# Minibinder substitutions against a DUF4286 family protein

The binder covered a mostly β-strand surface of a DUF4286 family protein from Bacteroidales, extending onto nearby loops and a helix. All structures and changes in binding described here came from computation, not experiment.

Target sequence: MIVYNTTFHIHKDIVDECLEYLKNSYIPKASESGILYSPYLRRILDSRNEEGESFSVQFHTRDIDSLNEWVRKEGGALQQDLIGRYKEKIAGFSTLLEDIELPK

Starting minibinder, 91 residues: HLTELEQLFLRFDRALAAFMEADNPEGPRHLLFEGEADIDLDGRPVRLPASAWAVGPGSKNEPSAFSQATLRRAFAVAIESGREAYREALQ

Predicted structure:
């Protein structure tokens, strides 16, 4: 299982509106196909500066192939929707994590 | 010697500097970065793919919404957020 994390840095002037857009449009659309699931939206403590604040959106997906399929089919359009809406007032930073099963 | 994580940050720094100095007479400038690093996380080897995107005005002479320092720090914050999420998954 893979954790797909995107951290957004959001300009202070639009934080509240952008969070509503993430909750009501971005996250539902990103998980619509079921390829990405179990979403989390988290504020990153101590990320605020004079220009903005950072928030993490995390999803689970089955494997790397599933994530690549999602990126090809859907991820690019969603990124373009964010860029078109907020332009210079949002930046995105994505990292990938693989869950490692541990023995008990 | 530089770790792979330090090399990842150097590559990001180069892409970010190029983004800050670019001119695009046809429209906004774009930061588009992809990289990866093998890291040691609490004694475990982990591959950490990373990407970044941002948009700026077409002219480098126009003020950006985010400074170079802010975008650099935001990348570092995102890397640490990914490492923290990995540690949570181990629990």

The binder's second strand ran alongside target residues G92 to L96, joined to them by backbone hydrogen bonds. Its second helix lay across target T7, H9, I44 and F93, and the preceding loop approached target H11 and E51. Each variant was made from, and compared with, the best design so far, called the reference. Substitutions always refer to the binder.

## 1. V55P

V55P, in the second strand, greatly reduced predicted binding. Valine had rested against target K87 and E88, whereas proline touched E88 and A91. Binder P57 also lost target E88, and new contacts from binder F12 and H30 did not compensate. Proline restricts the backbone and lacks an amide hydrogen, so it may have distorted the strand.

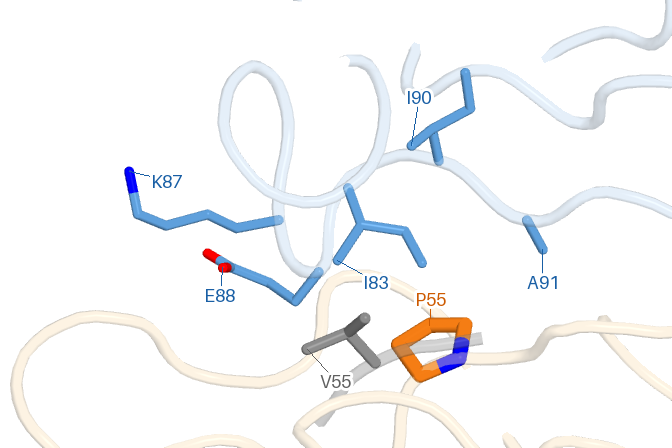
V55P near target K87, E88 and A91, with the old side chain gray, the new one orange and target residues blue. Each close-up shows one of several predicted models, with close polar atoms joined by dashes; the text follows the consensus of the predictions, so the two can differ.

## 2. F12Y and F75I

Combining F12Y in the first helix with F75I in the second gave a much poorer predicted binder. Position 12 only grazed target F93 with either side chain. Isoleucine kept the contact that binder F75 had made with F93, while binder L48 lost target T95. Replacing a flat ring with a branched side chain could have spoiled the fit, but this variant could not separate the substitutions.

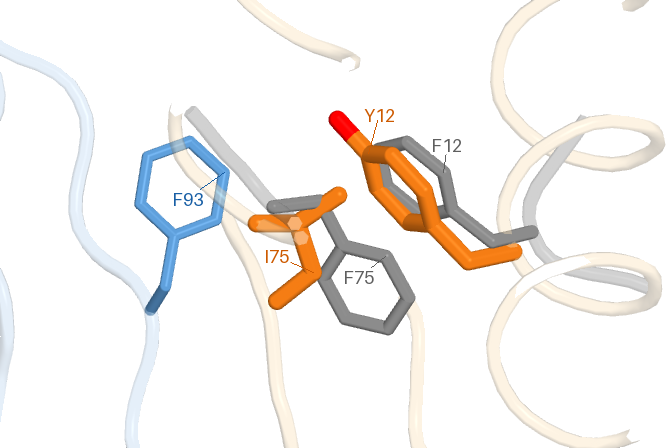
F12Y and F75I beside target F93.

## 3. L32F and A52L

Predicted binding fell sharply with L32F in the first strand and A52L in the second. The new phenylalanine just reached target Q79, and leucine lay against target F93 as alanine had. Binder V55 lost target E88, while binder Y86 gained target E98. Both side chains grew, so crowding at either site was plausible.

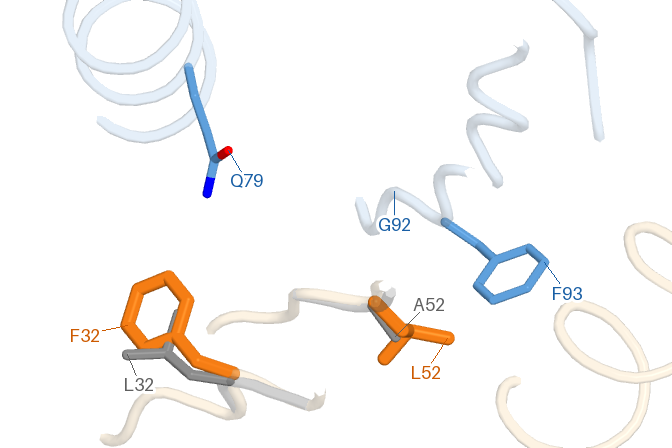
L32F and A52L with target Q79, G92 and F93.

## 4. L71W

L71W, in the second helix, produced a far poorer predicted binder. Both residues made only marginal contact with target A91 and F93, and binder P57 lost target E88. The large indole added no useful contact and may have disturbed the binder's own packing.

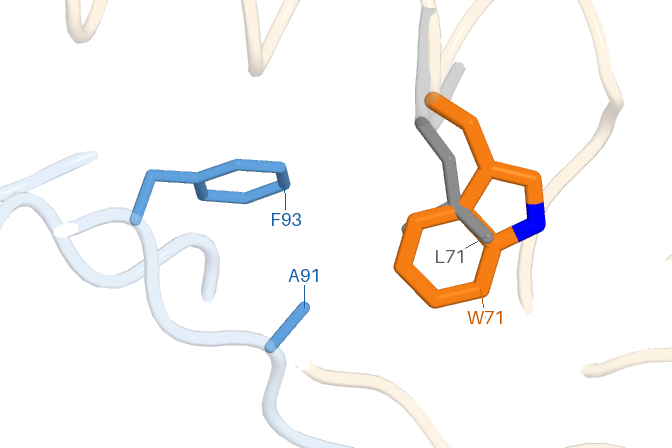
L71W near target A91 and F93.

## 5. R83L and A85L

With R83L and A85L in the second helix, predicted binding was essentially unchanged. Arginine had brushed target L97, and alanine target Q58 and L97, but neither leucine held a contact. Binder R44 gained a salt bridge to target E98, and binder L48 lost target T95. The added hydrophobic surface apparently went unused, and the starting design remained the reference.

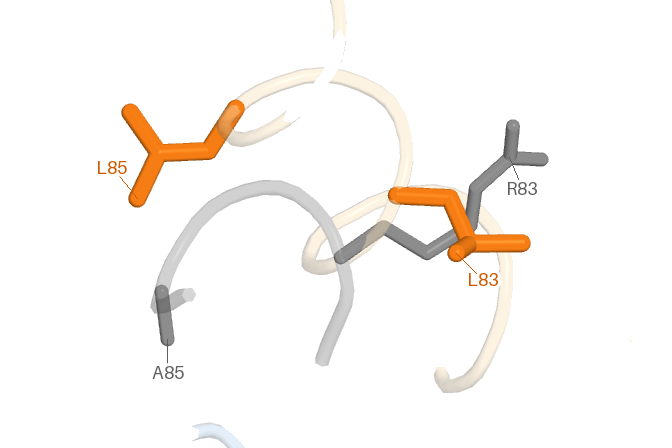
R83L and A85L, with the old binder overlaid on the new pose and no target residue near enough to draw.

## 6. F66K

The loop substitution F66K reduced predicted binding severely. Phenylalanine had nestled among target H9, I10, H11, E51, K89, I90 and A91. With lysine, the binder could not be placed reliably, so its new contacts were unknown. A flexible, charged chain probably could not replace the broad ring, even with acidic E51 nearby.

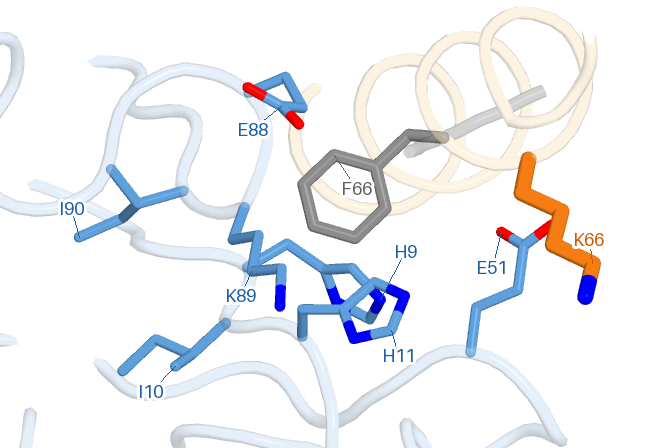
F66K with target H9, I10, H11, E51 and K89.

## 7. R83M

R83M, in the second helix, improved predicted binding and became the reference. Methionine, like arginine, only skimmed target L97, while binder A85 settled against target Q58. An uncharged, flexible side chain may have suited this spot, although these small contact changes did not fully explain the gain.

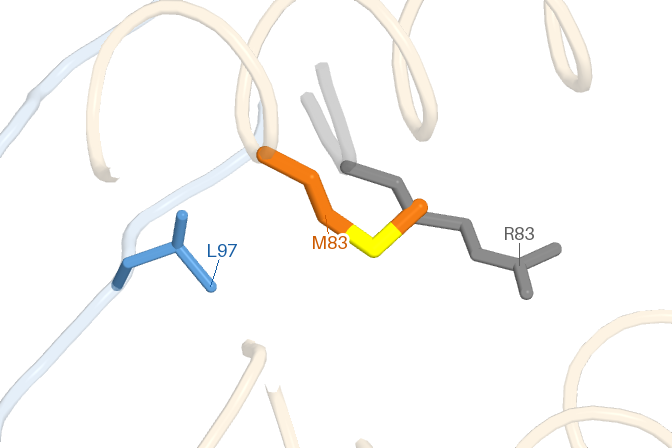
R83M near target L97.

## 8. W53F

Predicted binding was reduced by W53F in the second strand. Tryptophan had contacted target F8, Q79, I83, I90, A91 and G92. Phenylalanine kept most of these and the backbone hydrogen bond to G92, but no longer reached I90. The smaller ring probably filled this largely hydrophobic pocket less well.

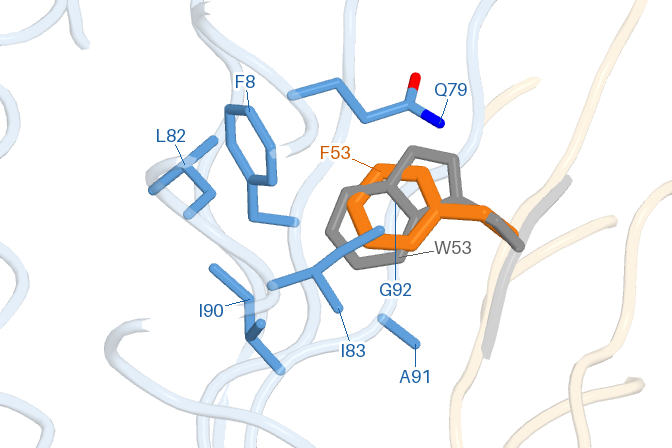
W53F among target F8, Q79, I83, I90 and G92.

## 9. S51A

S51A, also in the second strand, made no appreciable difference to predicted binding and was not kept. Both residues formed a backbone hydrogen bond with target S94. That bond needs no side chain, which probably made the serine hydroxyl dispensable.

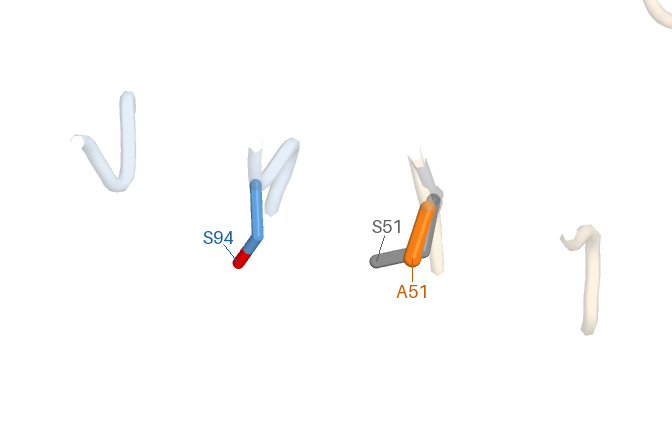
S51A opposite target S94.

## 10. F12Y

On its own, F12Y in the first helix left predicted binding about level and was not retained. Phenylalanine lay against target F93 in this reference, and tyrosine touched it more lightly. This tolerance pointed to F75I as the likelier cause of the loss in variant 2, although the references differed at binder position 83.

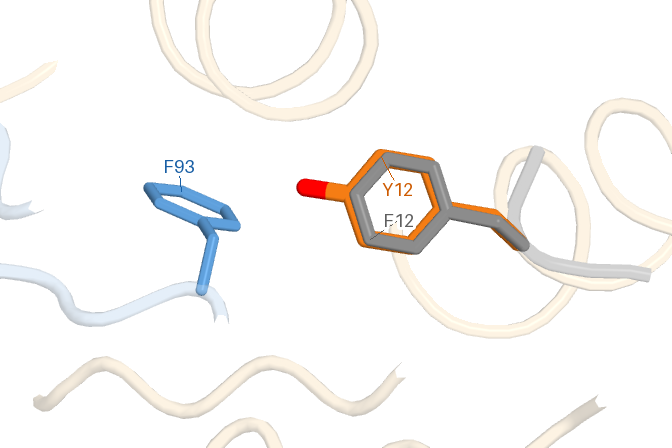
F12Y beside target F93.

## 11. I39L and M83A

I39L in the first strand, together with M83A in the second helix, yielded a poorer predicted binder. Both positions lost their faint contact with target L97. In the reference, binder R44 formed a salt bridge with target D99, while binder P45 made a backbone hydrogen bond to target I100 and touched L102. These interactions disappeared, and R44 switched to target E98. Either substitution might have loosened this end of the interface.

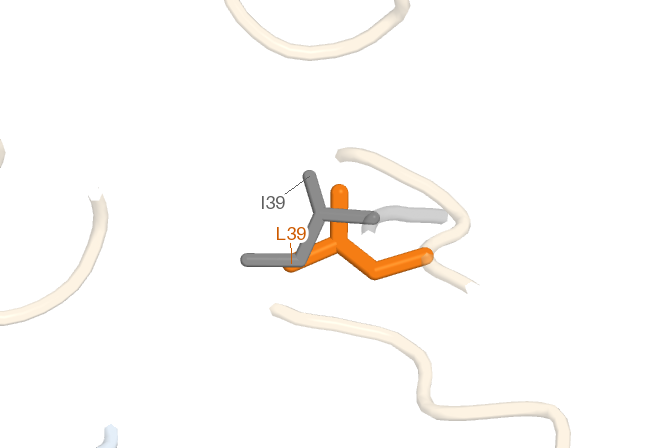
I39L, with the old binder overlaid on the new pose and no target residue within drawing range.

## 12. R44H

R44H, in the second strand, lowered predicted binding. The salt bridge to target D99 vanished, and histidine found no lasting partner. Binder P45 lost target I100 and L102, and binder V46 lost target L97, although binder Y86 and L90 now met I100. Shorter and mostly neutral, histidine was probably a poor substitute beside an acidic residue.

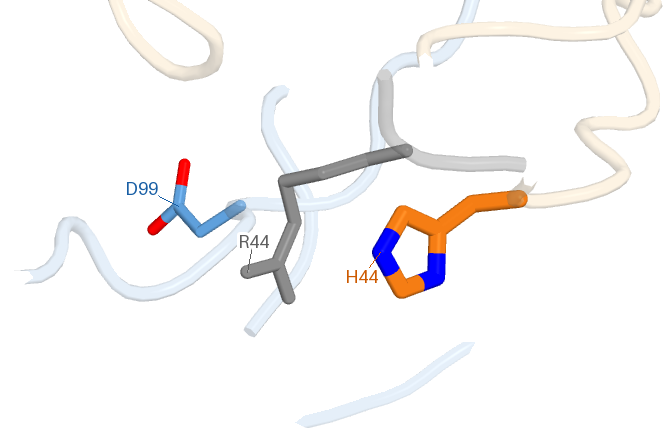
R44H near target D99.

## 13. L48Q

The second-strand variant L48Q was a poorer predicted binder. Leucine had sat against target T95 and L97, whereas glutamine made a hydrogen bond to the backbone of target L96. Binder R44 and P45 again lost their hold on target D99, I100 and L102. The polar bond apparently did not repay the lost hydrophobic contact.

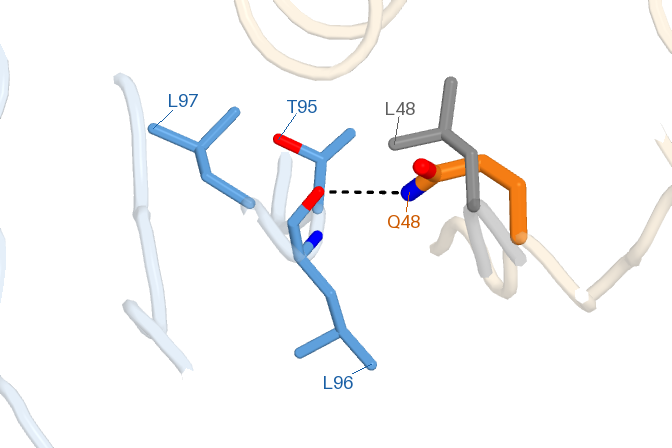
L48Q with target T95, L96 and L97.

## 14. Y86F

Predicted binding held steady with Y86F in the second helix, so the reference kept its tyrosine. Phenylalanine preserved the contact with target L97 but gave up the hydrogen bond to target D99. That bond evidently contributed little, perhaps because water could replace it.

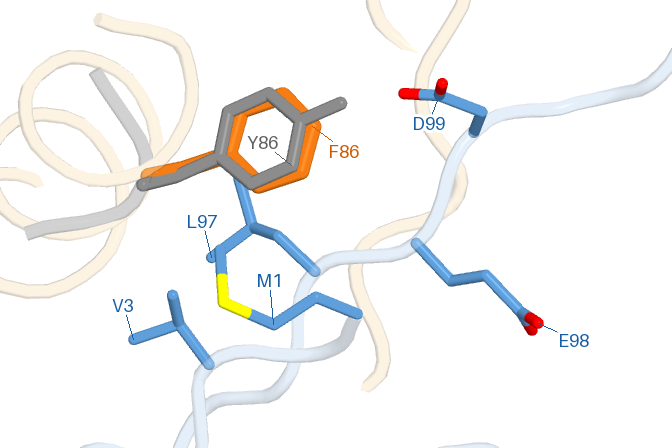
Y86F with target V3, L97 and D99.

## 15. S81A

S81A, in the second helix, gave a better predicted binder and was carried forward. Serine had lightly touched target N5, T7, I44, S56 and Q58, and alanine stayed near N5, T7 and I44. Binder F66 lost target A91. No new contact accounted for the gain, but alanine favors helices and may have avoided the cost of partly burying a hydroxyl.

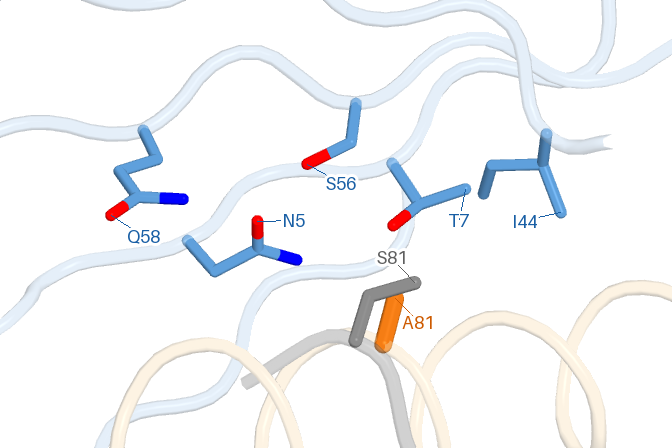
S81A facing target N5, T7, I44, S56 and Q58.

## 16. P57R

The loop substitution P57R had little effect on predicted binding and was not adopted. Proline's contact with target E88 became a salt bridge, and binder A65 gained target K89. Exposed charge pairs compete with water, and any benefit may have been offset by a more flexible loop.

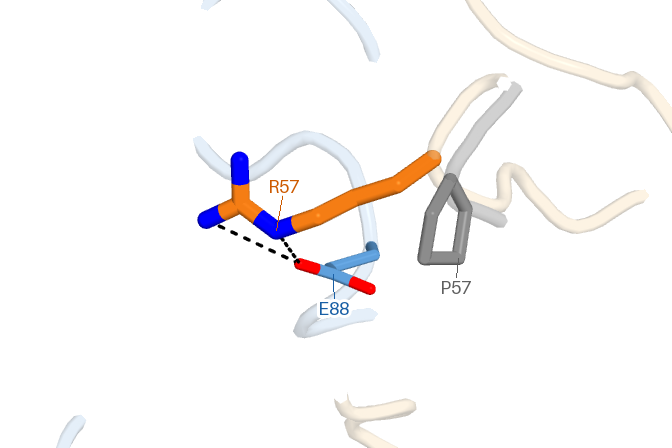
P57R beside target E88.

## 17. L41Q

A large reduction in predicted binding followed L41Q in the first strand. Leucine had only grazed target L97, and glutamine made no stable contact. Binder D38 and P45 both lost target I100, including the backbone hydrogen bond from P45, while binder F66 regained target A91. The leucine may have supported this part of the binder's fold, which would explain a large effect from so slight a contact.

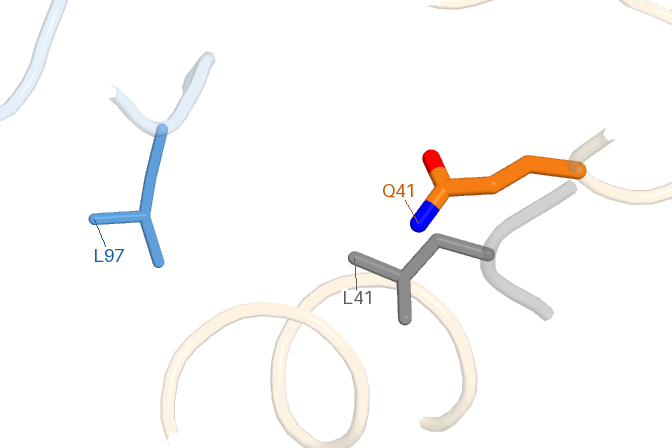
L41Q near target L97.

## 18. R47P and V77G

R47P in the second strand and V77G in the second helix made a much poorer predicted binder. Position 47 lost its backbone hydrogen bond to target E98, and position 77 its contact with target I44. Binder D38 and P45 also lost target I100, and new contacts between binder Y86 and target E98 did not compensate. Proline cannot donate a backbone hydrogen bond, while glycine removes a hydrophobic side chain and weakens helices, so either could have been responsible.

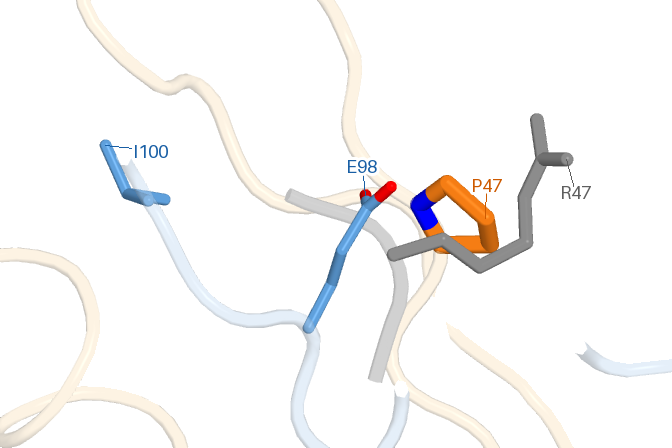
R47P with target E98 and I100.

## 19. L32N and P49S

Predicted binding improved with L32N in the first strand and P49S in the second, and both were kept. Position 32 remained in slight contact with target Q79. Serine retained the backbone hydrogen bond to target L96 but lost proline's side-chain contact there. Binder A65 gained target K89, and binder V46 lost target L97. Removing proline may have relaxed the strand, but the contacts offered no clear explanation, and neither substitution was tried alone.

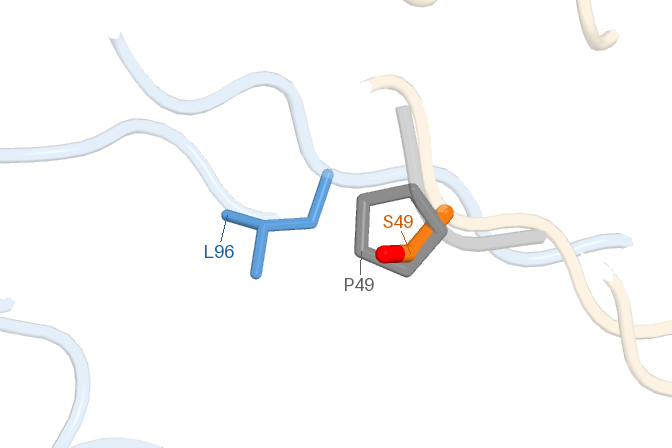
P49S opposite target L96.

## The final design

Variant 19 was the best design overall, carrying L32N, P49S, S81A and R83M. Its predicted binding was greatly improved over the starting design, and its interface was modelled with confidence.

Final sequence: HLTELEQLFLRFDRALAAFMEADNPEGPRHLNFEGEADIDLDGRPVRLSASAWAVGPGSKNEPSAFSQATLRRAFAVAIEAGMEAYREALQ

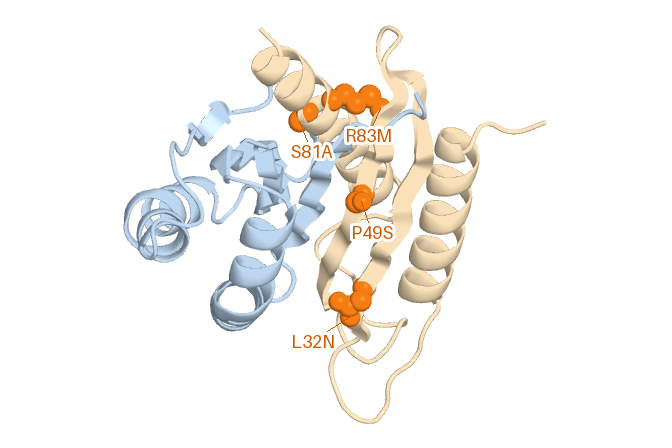
The final complex, with the target pale blue, the binder pale orange and side chains that differ from the start as orange spheres.

## What this target wants from a binder

The predictions favored a binder strand paired through its backbone with target G92, S94, L96, E98 and I100, flanked by well-fitted hydrophobic side chains. Binder position 53 did better with tryptophan than phenylalanine in the pocket by target F8, I83 and I90. Position 66 needed its aromatic ring beside target H9 and H11, at least compared with lysine. Near target L97, leucine was preferred to glutamine at binder positions 41 and 48. Phenylalanine at 75 probably suited target F93 better than isoleucine.

Among polar contacts, the predictions favored binder R44 paired with target D99, whereas an added salt bridge to target E88 and the hydroxyls of binder S51 and Y86 mattered little. The second helix did better with alanine at 81 and methionine at 83. Asparagine at 32 and serine at 49 were favored as a pair.

The predictions argued against proline at binder position 55, tryptophan at 71, and polar replacements for the hydrophobic residues at 41, 48 and 66. They also disfavored larger side chains at 32 and 52, and proline at 47 with glycine at 77, though those changes were seen only in combination.